# Designing a minibinder against an actinomycete glyoxalase-family protein

Target sequence: MTITLNHTVVTAADNAEAARFFATVMDLPYTGPHPHAPHFVPIRVNASLTLDFLTVPHPQGHHLAFDVDTETFNTTIDRLNAHRIPYGSDPAHPDNGRVDHTPPTGGRSLYFSDPSGNLYELISP

Starting binder, a 64-residue minibinder: SNELERMMLDGMKQFPPRDRSVLLVLLGRVDQAADDGDEEGAERHMENAYVFFQAALAAYEANQ

Structure prediction before any mutation:
């Protein structure tokens, strides 16, 4: 595989808040605004991907899906529950408290949203 | 407005390449909404573009 996603811009009403939200749920480091481009708050997702959170008055409502291993899926549910963040089984019901046990990919999937309307999907084996 | 968009296009010439690209995407959304007859959408996209422009300009000036 010679193609990887390097970065994408994720819009939010408050980019620091949205970045902290995502980092907390996904258990990723939060390092704050970029030192030379402070209008971006980067979250390094893995070895190749960075999400650059950007404050705008009218966020787009992005939909991002991540493959995660079984341990990460389970611990993310624990963090969602600990922080009282709703999650759900499909994009139309991201708050029904259910996990989809029959996604087309096999395994399990879940969805959760941030206050700016960004929809995050996790997919596990 | 065309005048605000022109001001931003002139000002962004000083920005790093990434900020120029982001502004062009945001302004492209203004143009697309206007072409679709969505004046409220065009105004929302213009507000996004202008807020981004101000932040990018402040970052550029701080880095000098």
């Amino acid at each position: 595989m010679t193609i990887t996603l390097n970065h994408t811009v994720v819009t939010a009403a408050d980019n620091a808040e949205a970045a902290r939200f995502f980092a907390t749920v996904m258990d990723l480091p939060y390092t704050g605004p970029h030192p030379h481009a402070p209008h971006f708050v980067p979250i390094r997702v893995n070895a190749s991907l960075t999400l650059d959170f950007l404050t705008v008055p009218h966020p787009q409502g992005h939909h991002l899906a991540f493959d995660v291993d079984t341990e990460t899926f389970n611990t993310t549910i624990d963090r969602l529950n600990a922080h009282r963040i709703p999650y759900g089984s499909d994009p139309a019901h991201p708050d029904n408290g259910r996990v989809d046990h029959t996604p087309p990919t096999g395994g399990r999937s879940l969805y959760f949203s941030d206050p700016s309307g960004n929809l995050y999907e996790l997919i596990s084996p | 407005s065309n005048e605000l968009e022109r001001m931003m296009l002139d000002g962004m010439k000083q920005f790093p390449p990434r900020d120029r690209s982001v502004l062009l995407v945001l302004l492209g959304r203004v143009d697309q909404a206007a072409d679709d007859g969505d004046e409220e959408g065009a105004e929302r996209h213009m507000e996004n573009a202008y807020v981004f422009f101000q932040a990018a300009l402040a970052a550029y000036e701080a880095n000098q």

The target is a glyoxalase/bleomycin resistance protein/dioxygenase superfamily protein from Actinomycetes, possibly just one domain of it. The site combines strand residues H7, V9, T11, D52, L54 and T55 with loop residues H36, P38, H39, F40, V56, P57, H58 and Q60. The binder faces it with helices 2 and 3.

All structures and outcomes here are computed, and none has been checked by experiment. Each mutant carries two binder mutations and is compared with the template, the best design so far.

## Mutant 1

What do E47->Q and A55->T do to the starting design?

Result: Predicted affinity falls sharply. In helix 3, Q47 keeps the glutamate's hydrogen bond to target H58 but loses its charge and its packing against target P57. Binder A55 rested against target H39, which the larger, branched threonine only grazes. Either loss could matter.

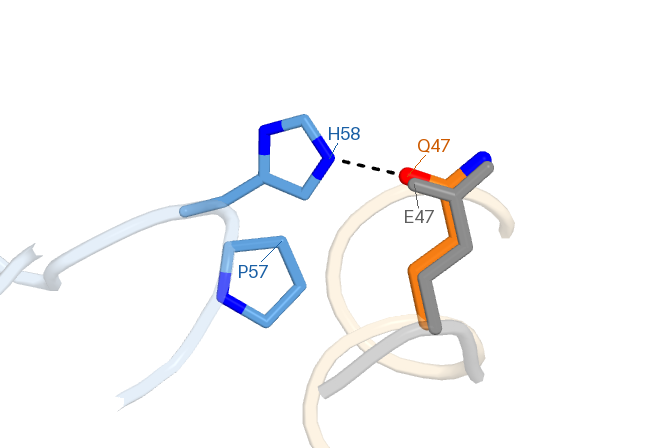
E47->Q beside target P57 and H58, with the old side chain gray, the new one orange and target residues blue. Here and below, any dashes link polar atoms that lie close in one sampled model; the description keeps to bonds found in a majority of the models.

## Mutant 2

How does the binder respond to R18->W and R44->L?

Result: Predicted affinity falls. R18, in helix 2, lies against target F40 and forms a salt bridge with target D52. Tryptophan cannot pair charges and hardly reaches F40. In helix 3, L44 still meets target H58 as the arginine did, so the visible loss is at position 18.

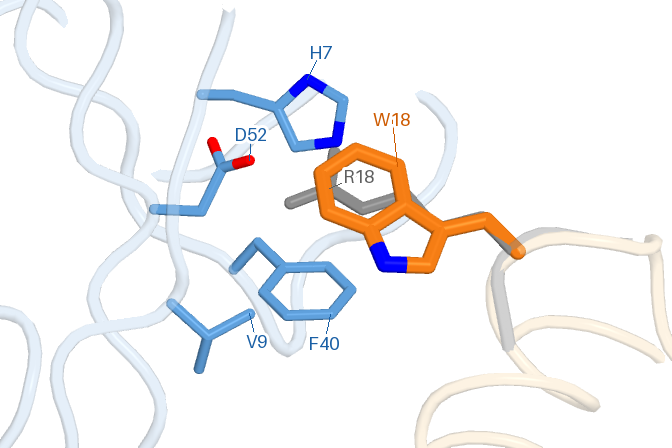
R18->W with target H7, V9, F40 and D52.

## Mutant 3

What follows from R18->K and E47->F?

Result: The mutant is predicted to bind more weakly. Lysine preserves both the salt bridge to target D52 and the contact with target F40. F47 touches target P57 but gives up H58, to which it cannot offer the glutamate's hydrogen bond. This makes position 47 the likelier cause.

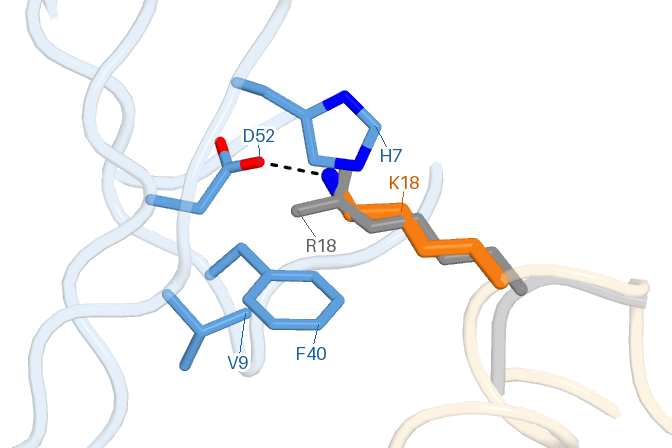
R18->K with target H7, V9, F40 and D52.

## Mutant 4

What happens with V25->N and L26->F, both in helix 2?

Result: Predicted affinity rises, and this mutant becomes the template. Position 25 makes no lasting target contact before or after. Neither did L26, but the larger phenylalanine reaches target L54 and V56. Covering this hydrophobic patch plausibly explains the gain, which comes even as binder R29 loses its hydrogen bond to target Q60.

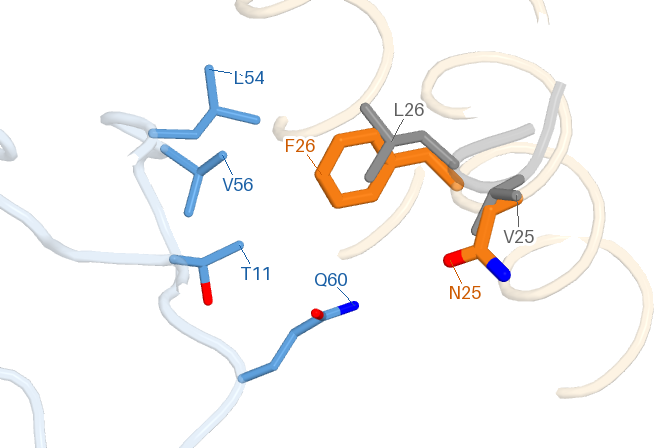
L26->F and V25->N with target T11, L54, V56 and Q60.

## Mutant 5

How does the new template take R44->Q and N48->W?

Result: There is a steep fall in predicted affinity. N48, in helix 3, sits against target V56, P57 and H58 and hydrogen-bonds to the H58 backbone. Tryptophan spreads to target T11, P59 and Q60 and bonds to the P57 backbone instead. Q44 trades packing against H58 for a bond to its backbone, while binder R29 and E47 lose packing against target Q60 and H58, respectively. The bulky ring may disturb the fit along this loop.

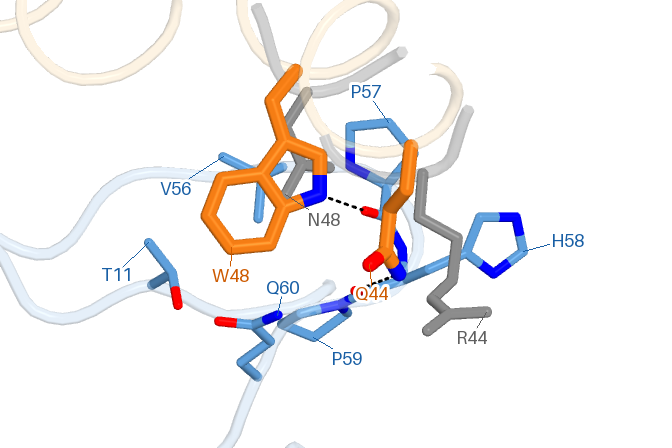
N48->W and R44->Q with target T11, V56, P57, H58, P59 and Q60.

## Mutant 6

What comes of E47->S and N48->L?

Result: Predicted affinity falls a long way, and the binder can no longer be placed reliably. Both original residues hydrogen-bonded to target H58. Serine is probably too short to do so and leucine has no polar group, but there are no trustworthy new contacts to confirm this.

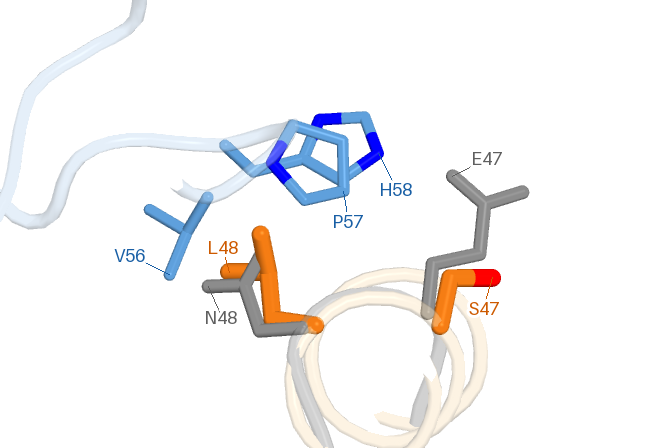
N48->L and E47->S laid onto the template's pose, with target V56, P57 and H58.

## Mutant 7

What is the effect of F26->D and E47->M?

Result: Binding is predicted to be much weaker. The short, charged aspartate leaves the hydrophobic patch at target L54 and V56. M47 lies against target P57 and H58 but lacks the glutamate's hydrogen bond. Both helices give something up.

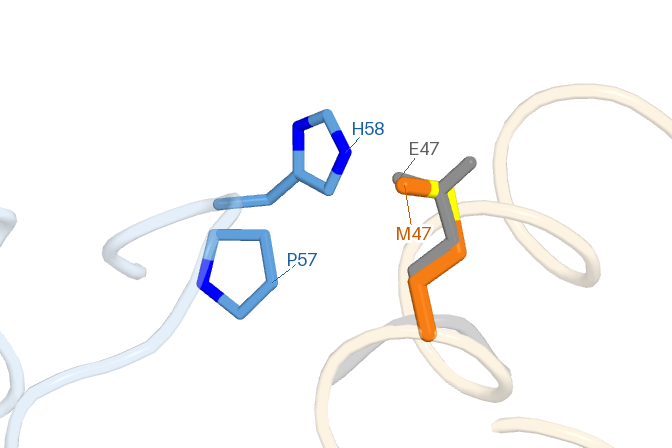
E47->M with target P57 and H58.

## Mutant 8

How do F26->V and F52->H compare with the two phenylalanines?

Result: Predicted affinity falls. Valine is hydrophobic but apparently too short to reach target L54 and V56. In helix 3, binder F52 touched target H39 and L54, and histidine keeps only L54. Binder R18 gains a hydrogen bond to target H7, while binder R29 slips off target Q60.

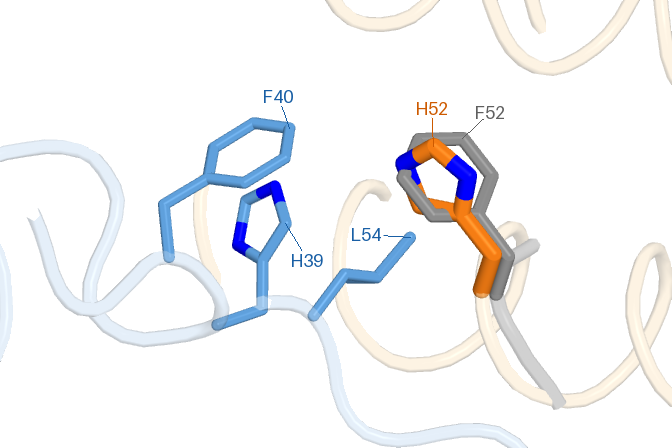
Binder F52->H with target H39, F40 and L54.

## Mutant 9

Where do R18->Y and N48->R lead?

Result: They lead to a large fall in predicted affinity, with no dependable model of the complex. Tyrosine cannot reproduce R18's salt bridge to target D52. Arginine may be too long for the place N48 held beside the target H58 backbone. Their separate effects are unknown.

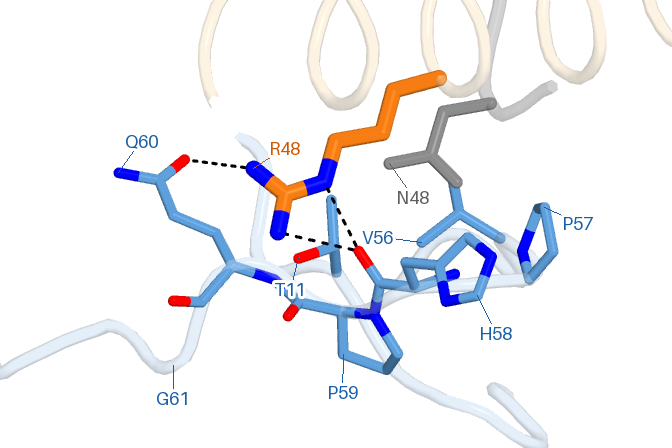
N48->R with target T11, V56, P57, H58, P59, Q60 and G61.

## Mutant 10

What do R29->Y and N48->M change?

Result: Predicted affinity falls sharply. In helix 2, Y29 only brushes target Q60, which the arginine lay against. M48 contacts target V56, P57, H58 and Q60, yet loses the hydrogen bond to the H58 backbone. Wider packing seems a poor substitute for the asparagine's small polar amide.

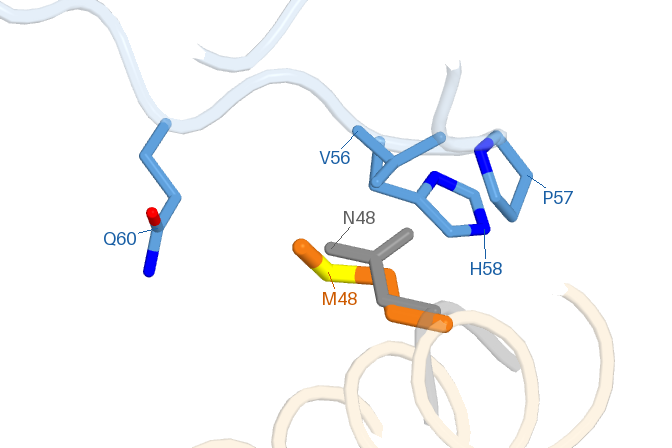
N48->M with target V56, P57, H58 and Q60.

## Mutant 11

How does the binder fare with F26->T and N63->H?

Result: Modelled affinity falls. Threonine, like valine, does not reach target L54 and V56. At the end of helix 3, H63 leans on target H36 in place of the asparagine's hydrogen bond to that residue's backbone. Binder A59 picks up target P38, and binder R29 loses target Q60.

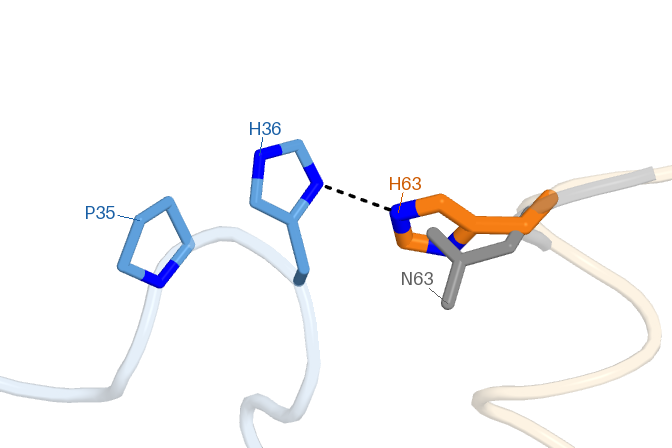
N63->H with target P35 and H36.

## Mutant 12

What happens when Q14->P accompanies R18->K?

Result: Predicted affinity rises, making this the template. K18 retains target F40 and the salt bridge to target D52, though not the arginine's contact with target H7. Position 14, in a binder loop, has no persistent target contact either way, so the contacts do not explain the gain. Proline might stiffen that loop. The result also suggests that E47->F was the liability in mutant 3.

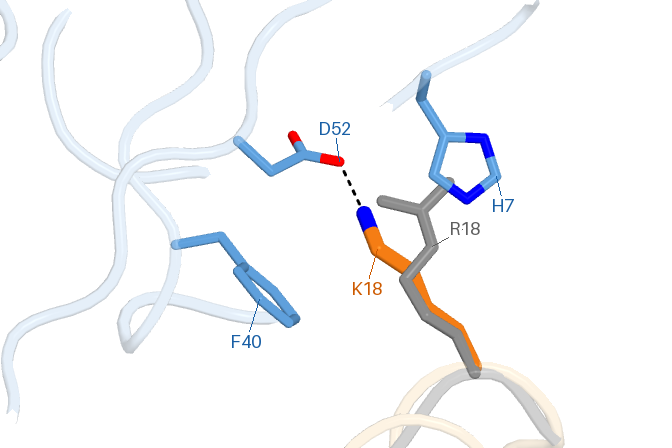
R18->K with target H7, F40 and D52.

## Mutant 13

What do D19->E and A55->G do to this template?

Result: Predicted affinity falls. In helix 2, the longer E19 keeps the aspartate's hydrogen bond to target H39. G55 lacks the methyl group that rested on the same histidine, and glycine may also loosen the helix. Binder E47 loses target P57 too.

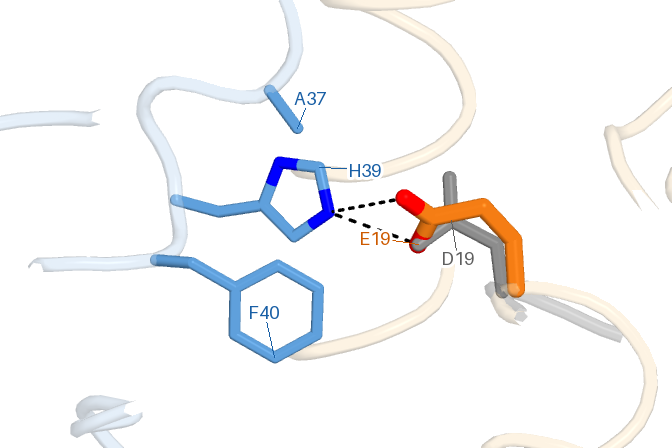
D19->E with target A37, H39 and F40.

## Mutant 14

What is the outcome of R29->K and F52->V?

Result: Predicted affinity holds about level, and the template stays. K29 makes little contact with target Q60. Binder V52 keeps target L54 but loses H39. Elsewhere, binder F26 loses target L54 and binder N48 gains target P57. A smaller hydrophobic residue appears adequate at position 52.

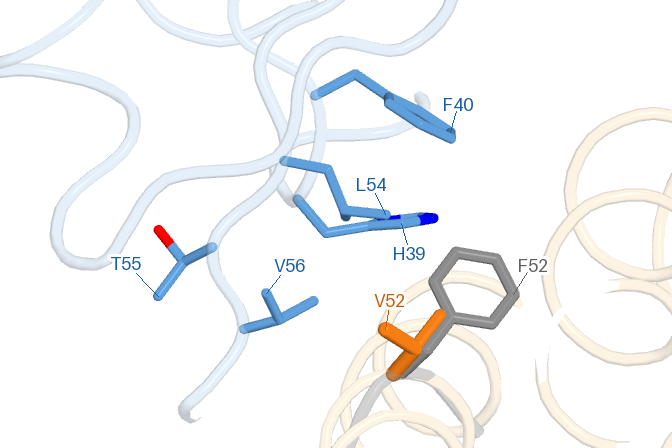
Binder F52->V with target H39, F40, L54, T55 and V56.

## Mutant 15

How do K18->E and R29->Q play out?

Result: There is little change in predicted affinity, so neither is carried forward. Reversing the charge at 18 removes the salt bridge to target D52 and the contact with target F40, but E18 hydrogen-bonds to target H7. Q29 hydrogen-bonds to target Q60, and binder N48 gains target P57. These additions may offset the losses, so the salt bridge looks replaceable.

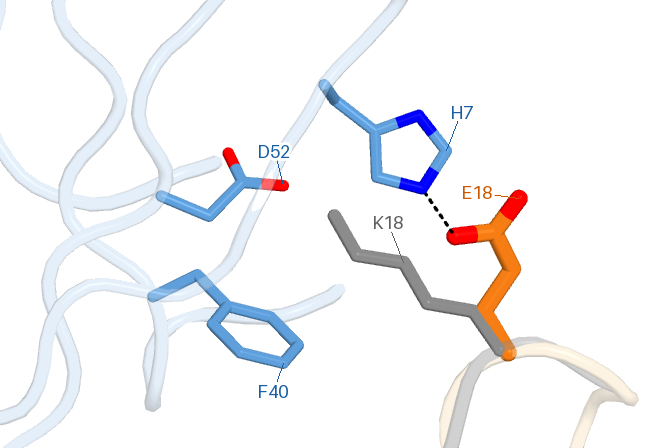
K18->E with target H7, F40 and D52.

## Mutant 16

What results from R44->I and N63->D?

Result: Predicted affinity falls. I44 still touches target H58, although without the arginine's charge. D63 has almost no contact with target H36. Aspartate lacks the amide hydrogen that asparagine can donate to a backbone carbonyl, which may be why that bond disappears.

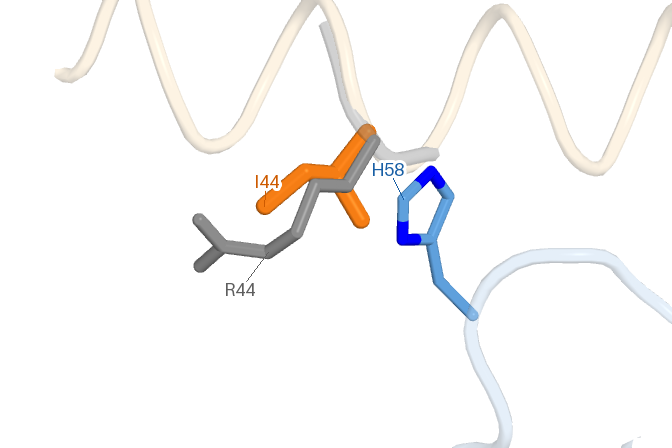
R44->I with target H58.

## Mutant 17

What do F52->K and A56->Y bring to helix 3?

Result: Predicted affinity falls steeply, and the binder's position becomes uncertain. Lysine would put a charge where the phenylalanine met target H39 and the hydrophobic L54. Tyrosine adds bulk where binder A56 only skimmed target H39. Either could spoil the fit.

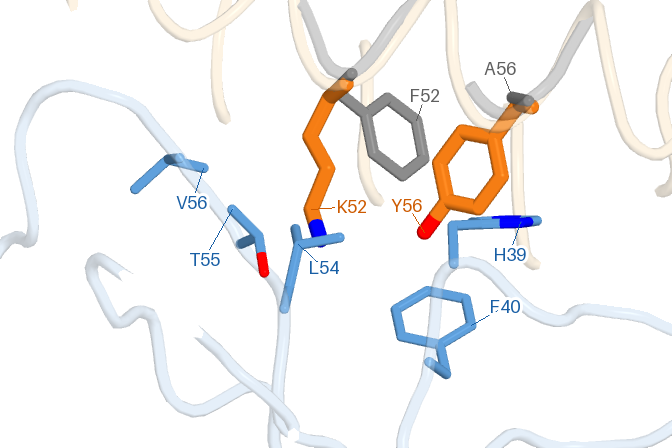
Binder F52->K and A56->Y laid onto the template's pose, with target H39, F40, L54, T55 and V56.

## Mutant 18

What if R29->N is paired with F52->V?

Result: Predicted affinity is essentially unchanged, and the template is kept. N29 scarcely meets target Q60, binder V52 again holds target L54 without H39, and binder E47 loses target P57. As in mutant 14, neither the arginine nor the aromatic ring seems essential.

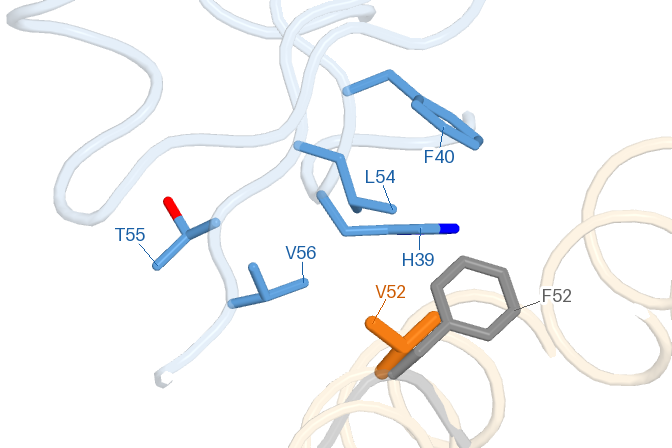
Binder F52->V with target H39, F40, L54, T55 and V56.

## Mutant 19

What is the effect of R44->H and N48->F?

Result: A large fall in affinity is predicted, and no reliable binding arrangement emerges. Both original residues contacted target H58. Phenylalanine cannot make the asparagine's hydrogen bond to its backbone, a likely problem, though the histidine at 44 may contribute.

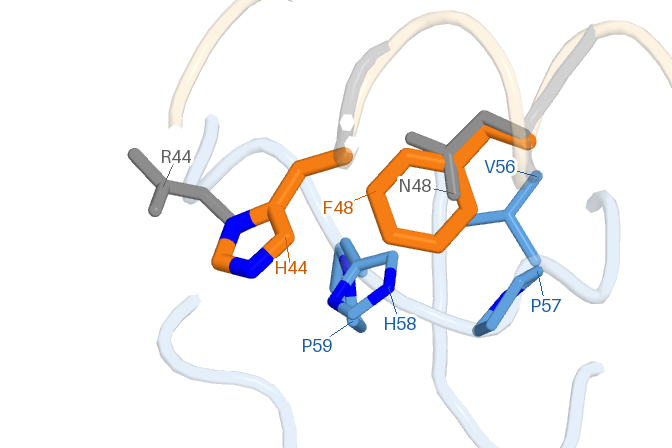
N48->F and R44->H laid onto the template's pose, with target V56, P57, H58 and P59.

## What this target wants from a binder

The best design is mutant 12, which carries Q14->P, R18->K, V25->N and L26->F. Its interface is modelled with confidence, and its predicted affinity is far above that of the starting design.

Final sequence: SNELERMMLDGMKPFPPKDRSVLLNFLGRVDQAADDGDEEGAERHMENAYVFFQAALAAYEANQ

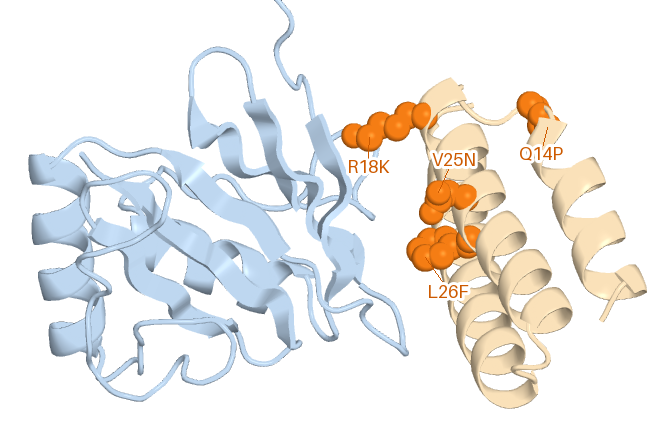
The final complex, with the target pale blue, the binder pale orange and side chains that differ from the start as orange spheres.

Because the mutations came in pairs, each preference below is an inference.

At the target loop from V56 to H58, the predictions favor polar partners: binder N48 bonding to the H58 backbone and binder E47 bonding to the same residue, with binder R44 and V51 alongside. Every mutant that replaced N48, whether with an aromatic, aliphatic or positive side chain, fell far in predicted affinity. Those replacing E47 or R44 also did worse.

Over target L54 and V56, they favor a large hydrophobic residue at binder position 26, where phenylalanine reaches the patch and leucine, valine, threonine and aspartate do not. Binder position 52 suits phenylalanine or valine. Lysine there, paired with tyrosine at 56, is a combination to avoid.

Around target H39 and H36, the predictions favor keeping binder D19 for its hydrogen bond, A55 for its small methyl group and N63 for its amide.

Binder positions 18 and 29 allow more choice. Lysine or arginine at 18 pairs with target D52, and glutamate is tolerated alongside Q29. Position 29 accepts arginine, lysine, glutamine or asparagine. The predictions favor long, charged side chains at 18 and polar ones at 29, while every mutant with an aromatic residue at either position did worse.